# Fitting a nanobody to ribosomal protein bL21

How does a nanobody hold a surface where greasy side chains sit among polar and charged ones? Covering the nonpolar patches is favorable, but any polar group covered along with them needs a partner to replace its water. That is the problem posed by this mostly beta-strand site on large ribosomal subunit protein bL21, from Ruthia magnifica subsp. Calyptogena magnifica.

The target: MYAVIKTGGQQFRVEQGTTLKIEKLEIESGKKVTFKEVLMVADGDNVRVGTPFVPKVTVEAKIISQGKEKKVHILKFRRRKHSMKQQGHRQLFTEIEIVKIKA

The starting nanobody: QVQLQESGGGLVQAGGSLRLSCAVSGITVSIYNMYWYRQAPGKQRELVAIIFIDGSTIYADSAKGRFTISRDNTKNTVYLQMDNLKPEDTAVYYCNAGYGGREYWGQGTQVTVSS

Structure prediction before any mutation:
């Protein structure tokens, strides 16, 4: 069984046990989150596609961690003193694990 | 930077066909799930079709048997072949990549089906 969820303007194909990084959610690590914006769900040959979301289908996940994507600037000098002040831009994300698809 | 450009829309009579194209730059279409959506006036944007990385496809009930999603990896382009068009298919059609869905909605292409 798998589903496609929508979160943070992105779509993710997920199944139980999938881990993924998504647009940051303001929820503590170890807490659960429920996604109701489910674009489709497939259980073998039984496929349901939403208009826009599949009714009465949810995806439960748990928050693993909160983090930042790191952009690294490498200055190729003999000395690197200025590179420590020029850290790259960071993107915020939440890492989750899919616990259950309730279809 | 990811850019998606939809084309191929137009005015067509009911029962006709159109082929939409989505030219993609900044990512390789064969290693991402690719989506077609549509939005009719006054309605929410809805999923029409998916082509997954493994090449399998999913269609909304309204599209099954009439629409075919495909991709051409040499042109980095995704297609939506639309056959037996109905007035209910009138909408702006958008493509989207499953990875970079963050604001990577092009301007879309208008499909208008007259009776």
């Amino acid at each position: 069984m798998y589903a496609v969820i929508k979160t943070g303007g992105q779509q993710f194909r997920v199944e139980q046990g999938t881990t993924l990084k998504i647009e940051k959610l303001e929820i503590e690590s170890g807490k659960k989150v429920t996604f109701k914006e489910v674009l489709m769900v497939a259980d073998g040959d039984n496929v349901r596609v939403g208009t826009p979301f599949v009714p009465k289908v949810t995806v439960e996940a748990k928050i693993i961690s909160q983090g930042k994507e790191k952009k690294v600037h490498i200055l190729k000098f003999r000395r690197r003193k200025h590179s420590m002040k020029q850290q790259g831009h960071r993107q915020l994300f939440t890492e989750i694990e899919i616990v259950k698809i309730k279809a | 930077q990811v850019q998606l450009q939809e084309s191929g829309g137009g005015l067509v009579q009911a029962g006709g066909s159109l082929r939409l194209s989505c030219a993609v730059s900044g990512i390789t279409v064969s290693i991402y799930n690719m989506y077609w959506y549509r939005q009719a006036p006054g309605k929410q944007r809805e999923l029409v079709a998916i082509i997954f990385i493994d090449g399998s496809t999913i269609y909304a009930d309204s599209a099954k048997g009439r629409f075919t999603i495909s991709r051409d990896n040499t042109k980095n382009t995704v297609y939506l072949q639309m056959d037996n068009l109905k007035p209910e298919d009138t909408a702006v059609y958008y493509c989207n990549a499953g990875y970079g869905g963050r604001e990577y909605w092009g301007q879309g292409t208008q499909v208008t089906v007259s009776s």

Residues are numbered sequentially along each chain, with no antibody scheme. Every structure and verdict here comes from computation, not from measured binding.

At the outset, the binder's CDR1 lays Tyr35 against target Val4 and Gln11. In CDR2, Phe52 meets target Tyr2, Val4 and Arg13, while Ile58 meets Met40 and Val47. Asn96 in CDR3 hydrogen-bonds to target Gln11, and framework residues Gln44 and Leu47 rest on target Pro52 and Val49, respectively. Each mutant is built from the best design so far and compared with it.

## F52D, N96Q and G101Q

What happens with F52D in CDR2 plus N96Q and G101Q in CDR3? The set is predicted to be very harmful, leaving no reliable binding pose. Aspartate replaces the ring covering target Tyr2, Val4 and Arg13 with a small charge, and glutamine lengthens the amide that reaches target Gln11. Either could matter, as could the added bulk near target Gly9 and Gln10.

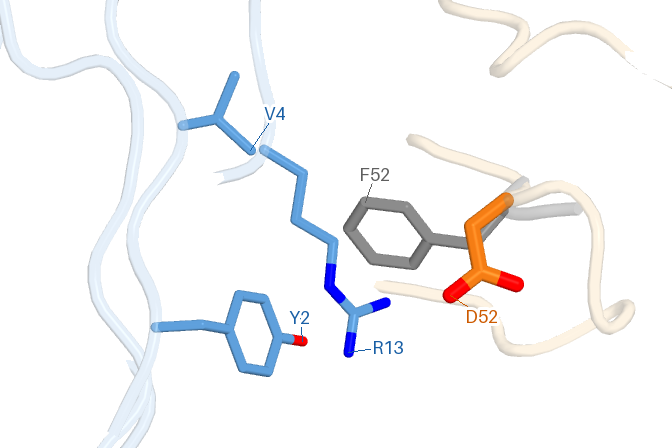
F52D laid onto the earlier pose beside target Tyr2, Val4 and Arg13, with the old side chain gray, the new one orange and target residues blue. Here and below, any dashes link polar atoms that lie close in one sampled model; only those that persist from model to model count as bonds in the text.

## Y35N and I58Y

How do Y35N and I58Y fare together? They are predicted to be severely harmful, with no dependable placement for the binder. Asparagine offers target Val4 and Gln11 far less surface than tyrosine does, while the new ring at binder position 58 may crowd target Met40 and Val47.

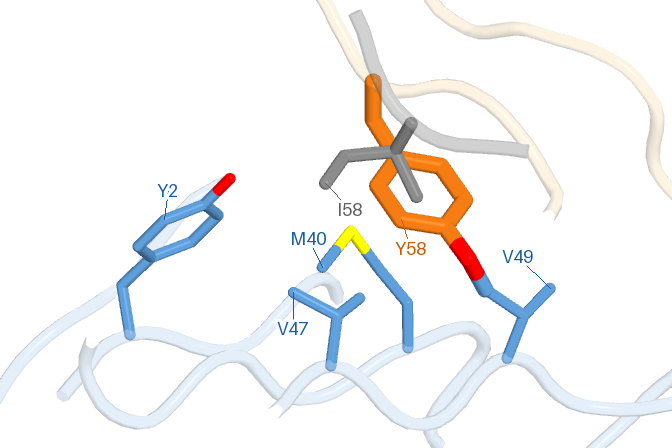
I58Y with target Tyr2, Met40, Val47 and Val49.

## Y59R, G100K and G101S

What about Y59R in CDR2 with G100K and G101S in CDR3? This mutant is predicted to be very harmful. Binder Arg59 only grazes target Val49, as the tyrosine does, while Lys100 and Ser101 turn faint contacts into backbone hydrogen bonds with target Gln10. Those apparent gains do not explain the decline.

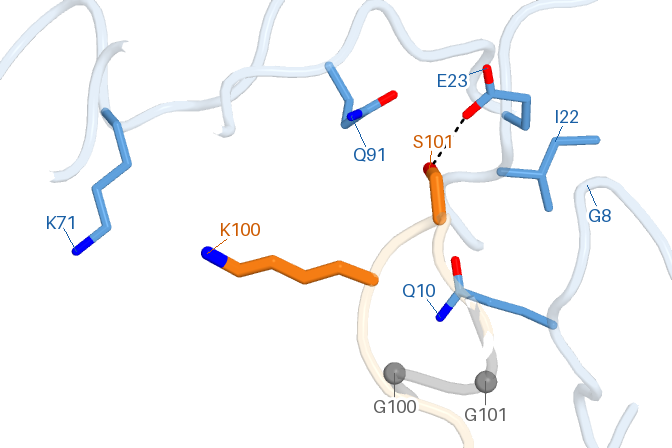
G100K and G101S near target Gln10, Ile22 and Glu23, with the old binder laid onto the new pose.

## F52I and I58L

Does it matter which hydrophobic residues CDR2 carries, as in F52I with I58L? The pair is predicted to be highly harmful, and the pose becomes uncertain. Isoleucine lacks the flat face that binder Phe52 offers target Tyr2, Val4 and Arg13, and leucine shifts the branch point beside target Met40 and Val47. Shape seems to count at one or both positions.

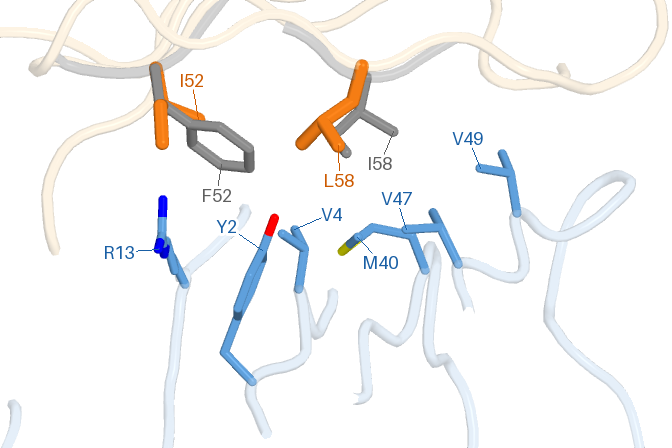
F52I and I58L laid onto the earlier pose, with target Tyr2, Val4, Arg13, Met40 and Val47.

## I50L, N96S and A97F

Where do I50L, N96S and A97F lead? The prediction is strongly harmful, with no settled complex. Binder Ile50 only brushes target Val4 and Met40, and Ala97 brushes Gln11. Serine may be too short to keep Asn96's bond to target Gln11, though the bulky phenylalanine or the reshaped position 50 could also be responsible.

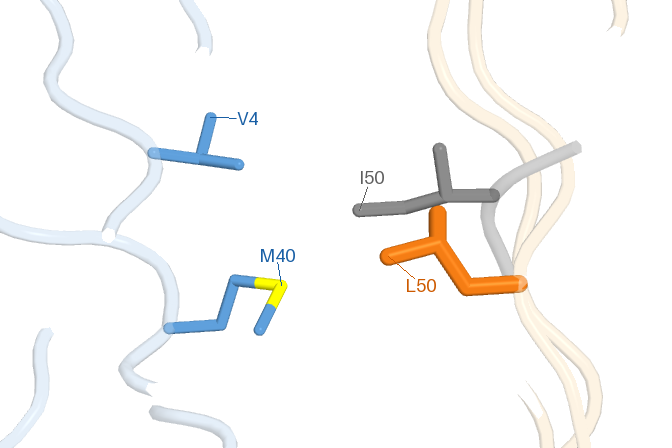
I50L beside target Val4 and Met40.

## G100N and R102K

What do G100N and R102K do in CDR3? They are predicted to be very harmful, and no clear pose survives. Both original residues merely skim the target around Gly9 and Gln10, so lost contacts explain little. Replacing glycine may restrict the loop's shape.

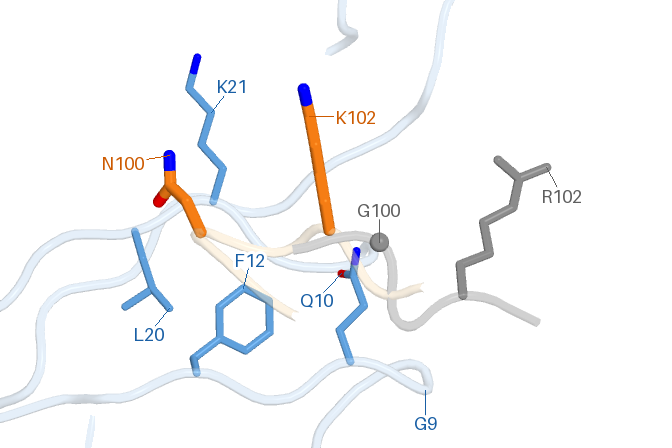
G100N and R102K laid onto the earlier pose near target Gly9, Gln10 and Phe12.

## G101S

How does G101S behave alone? It is predicted to be severely harmful. Binder Gly101 makes only glancing contact with target Gly9 and Gln10, yet with serine there the binder has no reliable placement. The contacts offer no clear reason.

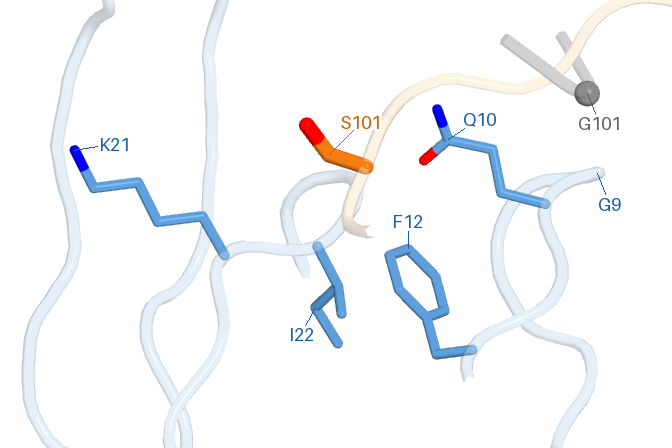
G101S laid onto the earlier pose near target Gly9, Gln10 and Phe12.

## G101M

And G101M, at the same position? This change is predicted to be harmless, with no clear benefit. Binder Met101 makes a backbone hydrogen bond to target Gln10 and nestles against Phe12, Lys21, Ile22, Gln91 and Phe93, while binder Glu103 settles on target Gln10. The position evidently has room for a side chain, but the extra contacts bring no gain, and the starting design stays.

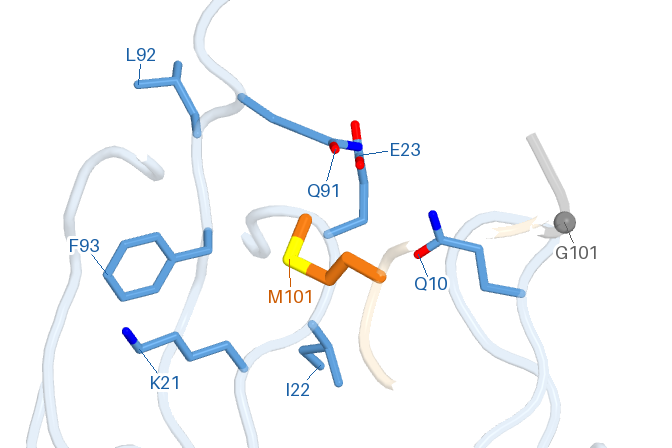
G101M among target Gln10, Lys21, Ile22, Gln91 and Phe93, with the old binder laid onto the new pose.

## S56K, I58V and E103S

What comes of S56K and I58V in CDR2 with E103S in CDR3? The combination is predicted to be helpful, and all three changes carry forward. Binder Val58 keeps target Met40 but lets go of Val47. Position 56 trades a faint contact with target Arg13 for one with Tyr2, and Ser103 gains contact with target Gln10.

The binder's unchanged Asp54 also forms a salt bridge with target Arg13. That charge pairing may underlie the gain, but no single change can take the credit.

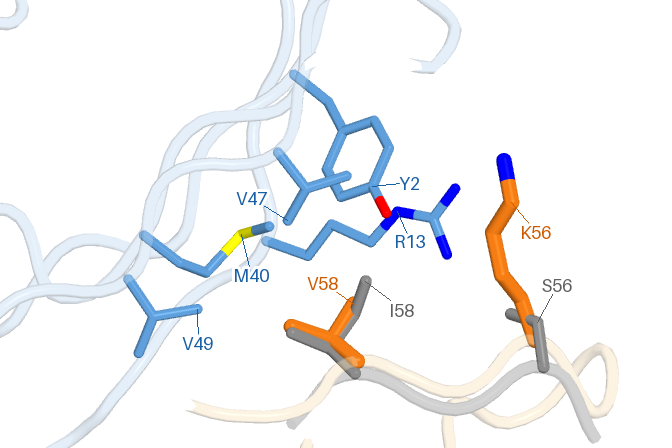
S56K and I58V with target Tyr2, Arg13, Met40 and Val47.

## Y35S

What is the effect of Y35S in CDR1? On its own it is predicted to be very harmful, and the pose is no longer trustworthy. In the best design so far, binder Tyr35 leans on target Gln11. Serine keeps a hydroxyl but loses the ring, suggesting that the ring's reach and surface are what count.

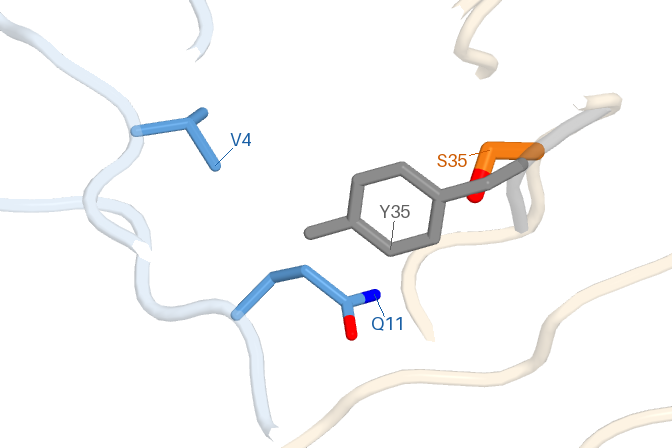
Y35S laid onto the earlier pose beside target Val4 and Gln11.

## T28S and G98S

How does the binder respond to T28S in CDR1 and G98S in CDR3? Together they are predicted to be helpful, and both are kept. Position 28 has no lasting target contact before or after. Ser98, however, hydrogen-bonds to target Gln11 where glycine makes no steady contact, and binder Tyr35 regains its contact with target Val4. Giving the glutamine another polar partner is the likelier explanation, though neither change is tested alone.

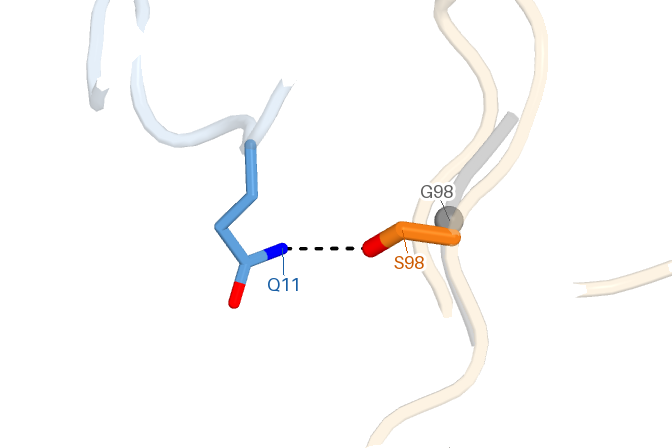
G98S beside target Gln11.

## F52E and S103Q

What follows from F52E with S103Q? The pair is predicted to be highly harmful, yielding no convincing complex. Glutamate could in principle pair with target Arg13, but it cannot cover Tyr2 and Val4 as a ring does. Binder position 103, by now only skimming target Gly9, Gln10 and Gln11, also grows and may contribute.

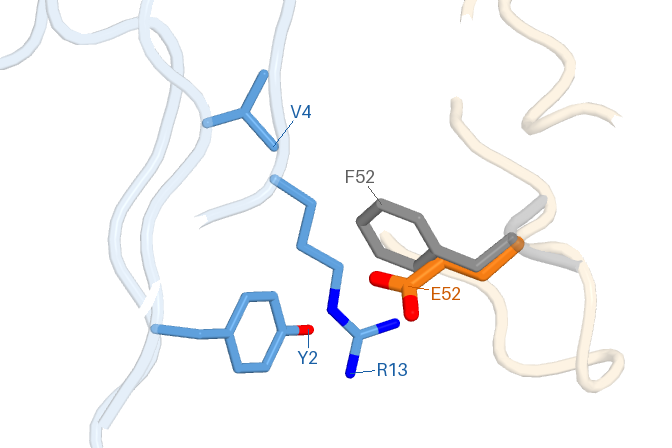
F52E laid onto the earlier pose with target Tyr2, Val4 and Arg13.

## N33D

What does N33D do in CDR1? It is predicted to be harmless but no improvement, and is not kept. Binder Asn33 has no steady target contact, and aspartate only grazes target Arg13, probably too loosely for its charge to pay off. Binder Ser98 adds a bond to the backbone of target Gln11 without shifting the verdict.

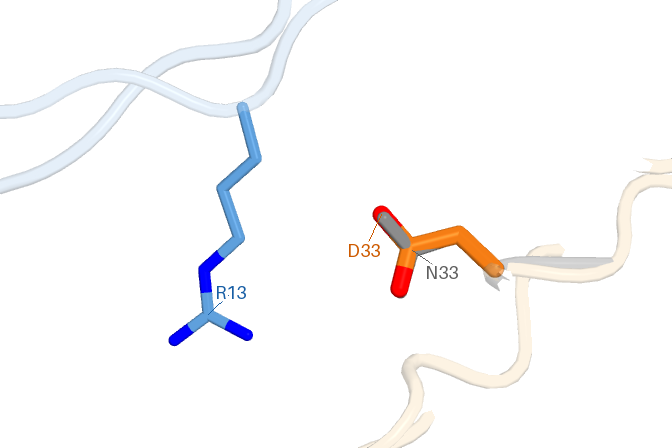
N33D near target Arg13.

## I50Y, F52D and V58W

How does CDR2 take I50Y, F52D and V58W? They are predicted to be severely harmful, leaving the binder's placement unresolved. The ring over target Tyr2, Val4 and Arg13 is lost, while large rings replace compact side chains near target Val4 and Met40. Lost coverage and crowding are both plausible causes.

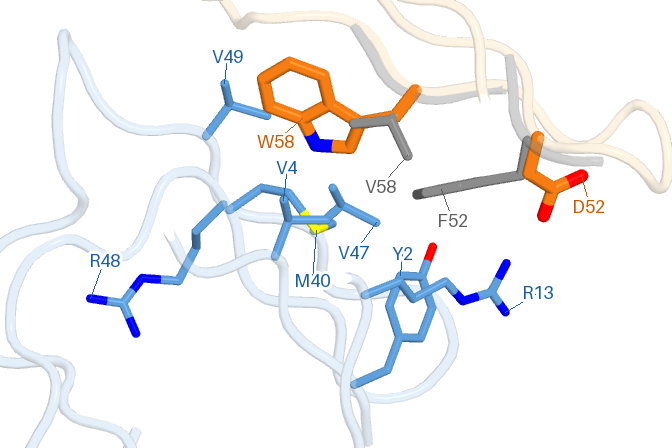
F52D and V58W laid onto the earlier pose, with target Tyr2, Val4, Arg13 and Met40.

## I50R, N96L and S103G

What of I50R, N96L and S103G? This set is predicted to be very harmful, with no credible pose. Leucine resembles asparagine in size but cannot make its side-chain bond to target Gln11. Arginine brings a charge toward nonpolar target Val4 and Met40, and glycine may loosen CDR3 near target Gln10. Their effects cannot be separated.

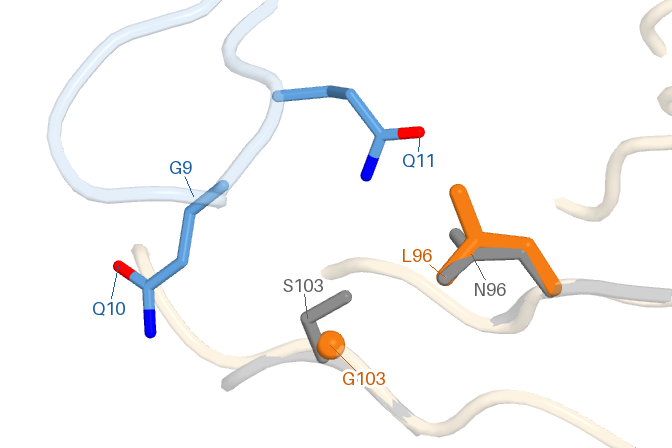
N96L and S103G laid onto the earlier pose near target Gly9, Gln10 and Gln11.

## Y35K, N96H and S98G

How do Y35K, N96H and S98G play out? The mutant is predicted to be strongly harmful, and no firm pose emerges. All three changes affect partners of target Gln11: the binder loses a ring that also covers target Val4, swaps an amide for an imidazole and gives up a hydrogen-bonding hydroxyl. Disruption around that glutamine is a likely cause.

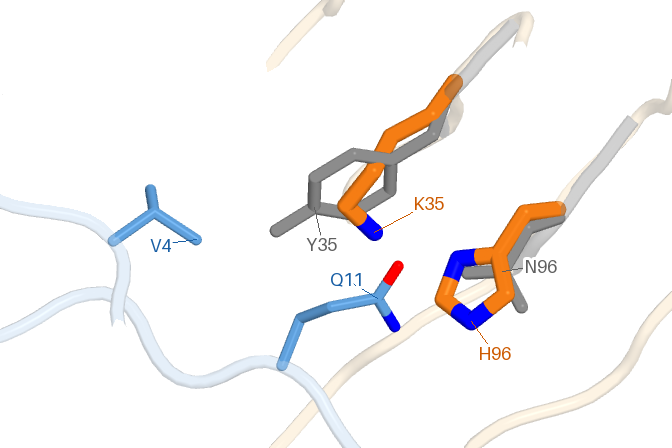
Y35K and N96H laid onto the earlier pose beside target Val4 and Gln11.

## Y59F

What difference does Y59F make in CDR2? It is predicted to be harmless, with essentially no effect, and tyrosine stays. Either ring only brushes target Val49, so the hydroxyl appears to contribute little.

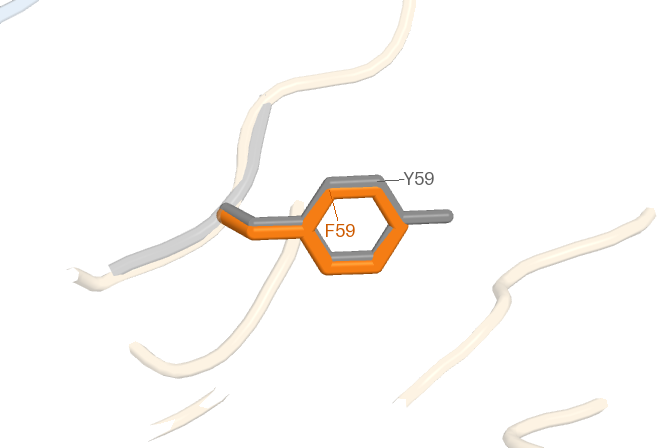
Y59F, with no target residue close enough to be drawn.

## G101M in the current background

How does G101M fare in the best design so far? Here it is predicted to be helpful, and it carries forward. Binder Gly101 by now has a backbone hydrogen bond to target Gln10. Methionine keeps it and adds contacts with target Phe12, Lys21, Ile22, Gln91 and Phe93, a largely nonpolar patch that suits its flexible, greasy chain.

The same contacts give no gain in the starting design. Perhaps the intervening changes position the loop to profit from them.

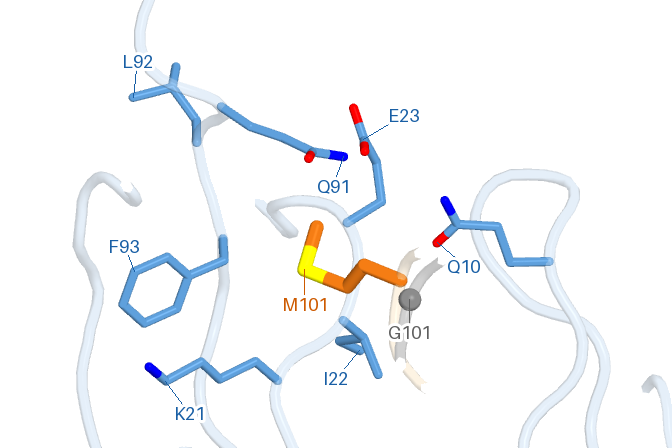
G101M among target Gln10, Lys21, Ile22, Gln91 and Phe93.

## D54N, N96P and S98E

What results from D54N, N96P and S98E? The trio is predicted to be very harmful, with no dependable pose. Asparagine removes the charge that pairs with target Arg13, and proline cannot replace Asn96's bond to target Gln11. Glutamate is probably too long to mimic binder Ser98, which bonds to both the side chain and backbone of that glutamine. Any of these could be responsible.

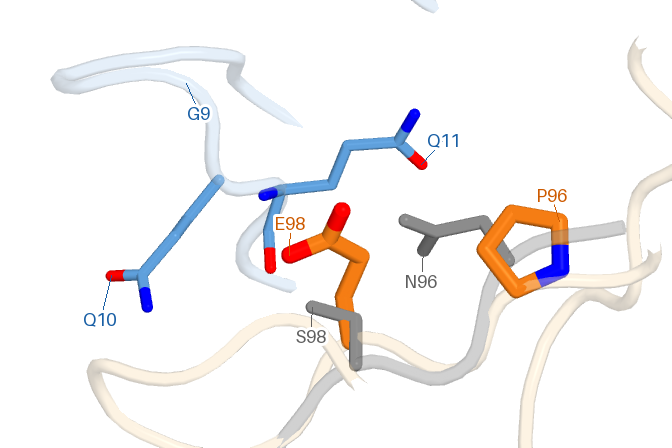
N96P and S98E near target Gly9, Gln10 and Gln11.

## What this target wants

The best design overall carries T28S, S56K, I58V, G98S, G101M and E103S. It is predicted to be far better than the start, with a confidently modelled interface.

Its sequence: QVQLQESGGGLVQAGGSLRLSCAVSGISVSIYNMYWYRQAPGKQRELVAIIFIDGKTVYADSAKGRFTISRDNTKNTVYLQMDNLKPEDTAVYYCNASYGMRSYWGQGTQVTVSS

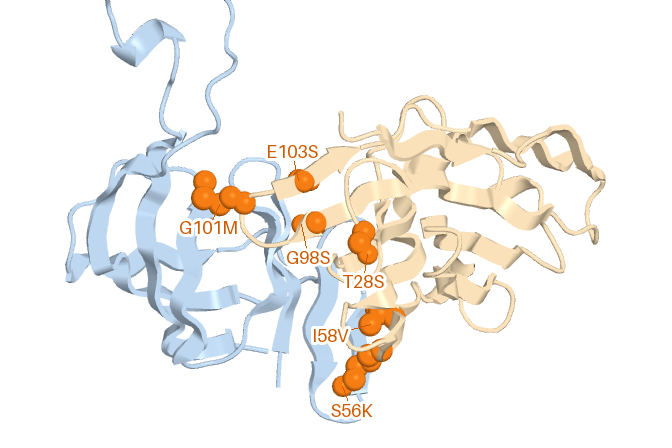
The final complex, with the target pale blue, the binder pale orange and side chains that differ from the start as orange spheres.

The predictions favor aromatic rings at binder positions 35 and 52, covering target Val4 and its neighbors Gln11, Tyr2 and Arg13. They favor small polar partners for target Gln11, namely Asn96 and Ser98, and an acidic Asp54 opposite target Arg13. Binder Lys56 puts a like charge near that arginine, so it should not be assumed to help.

Compact Val58 suits target Met40, while framework Gln44 and Leu47 keep their contacts with target Pro52 and Val49. With the other changes in place, methionine at binder position 101 is favored against the patch around target Phe12, Ile22 and Phe93.

The predictions most directly discourage serine at binder position 35 and, in the starting design, at 101. Replacing Phe52, Asn96 or Ile50, or putting a large ring at 58, also consistently accompanies poor outcomes, though always alongside other changes. Extra contacts alone are no guarantee, and a change that does nothing in one design may be favored in another.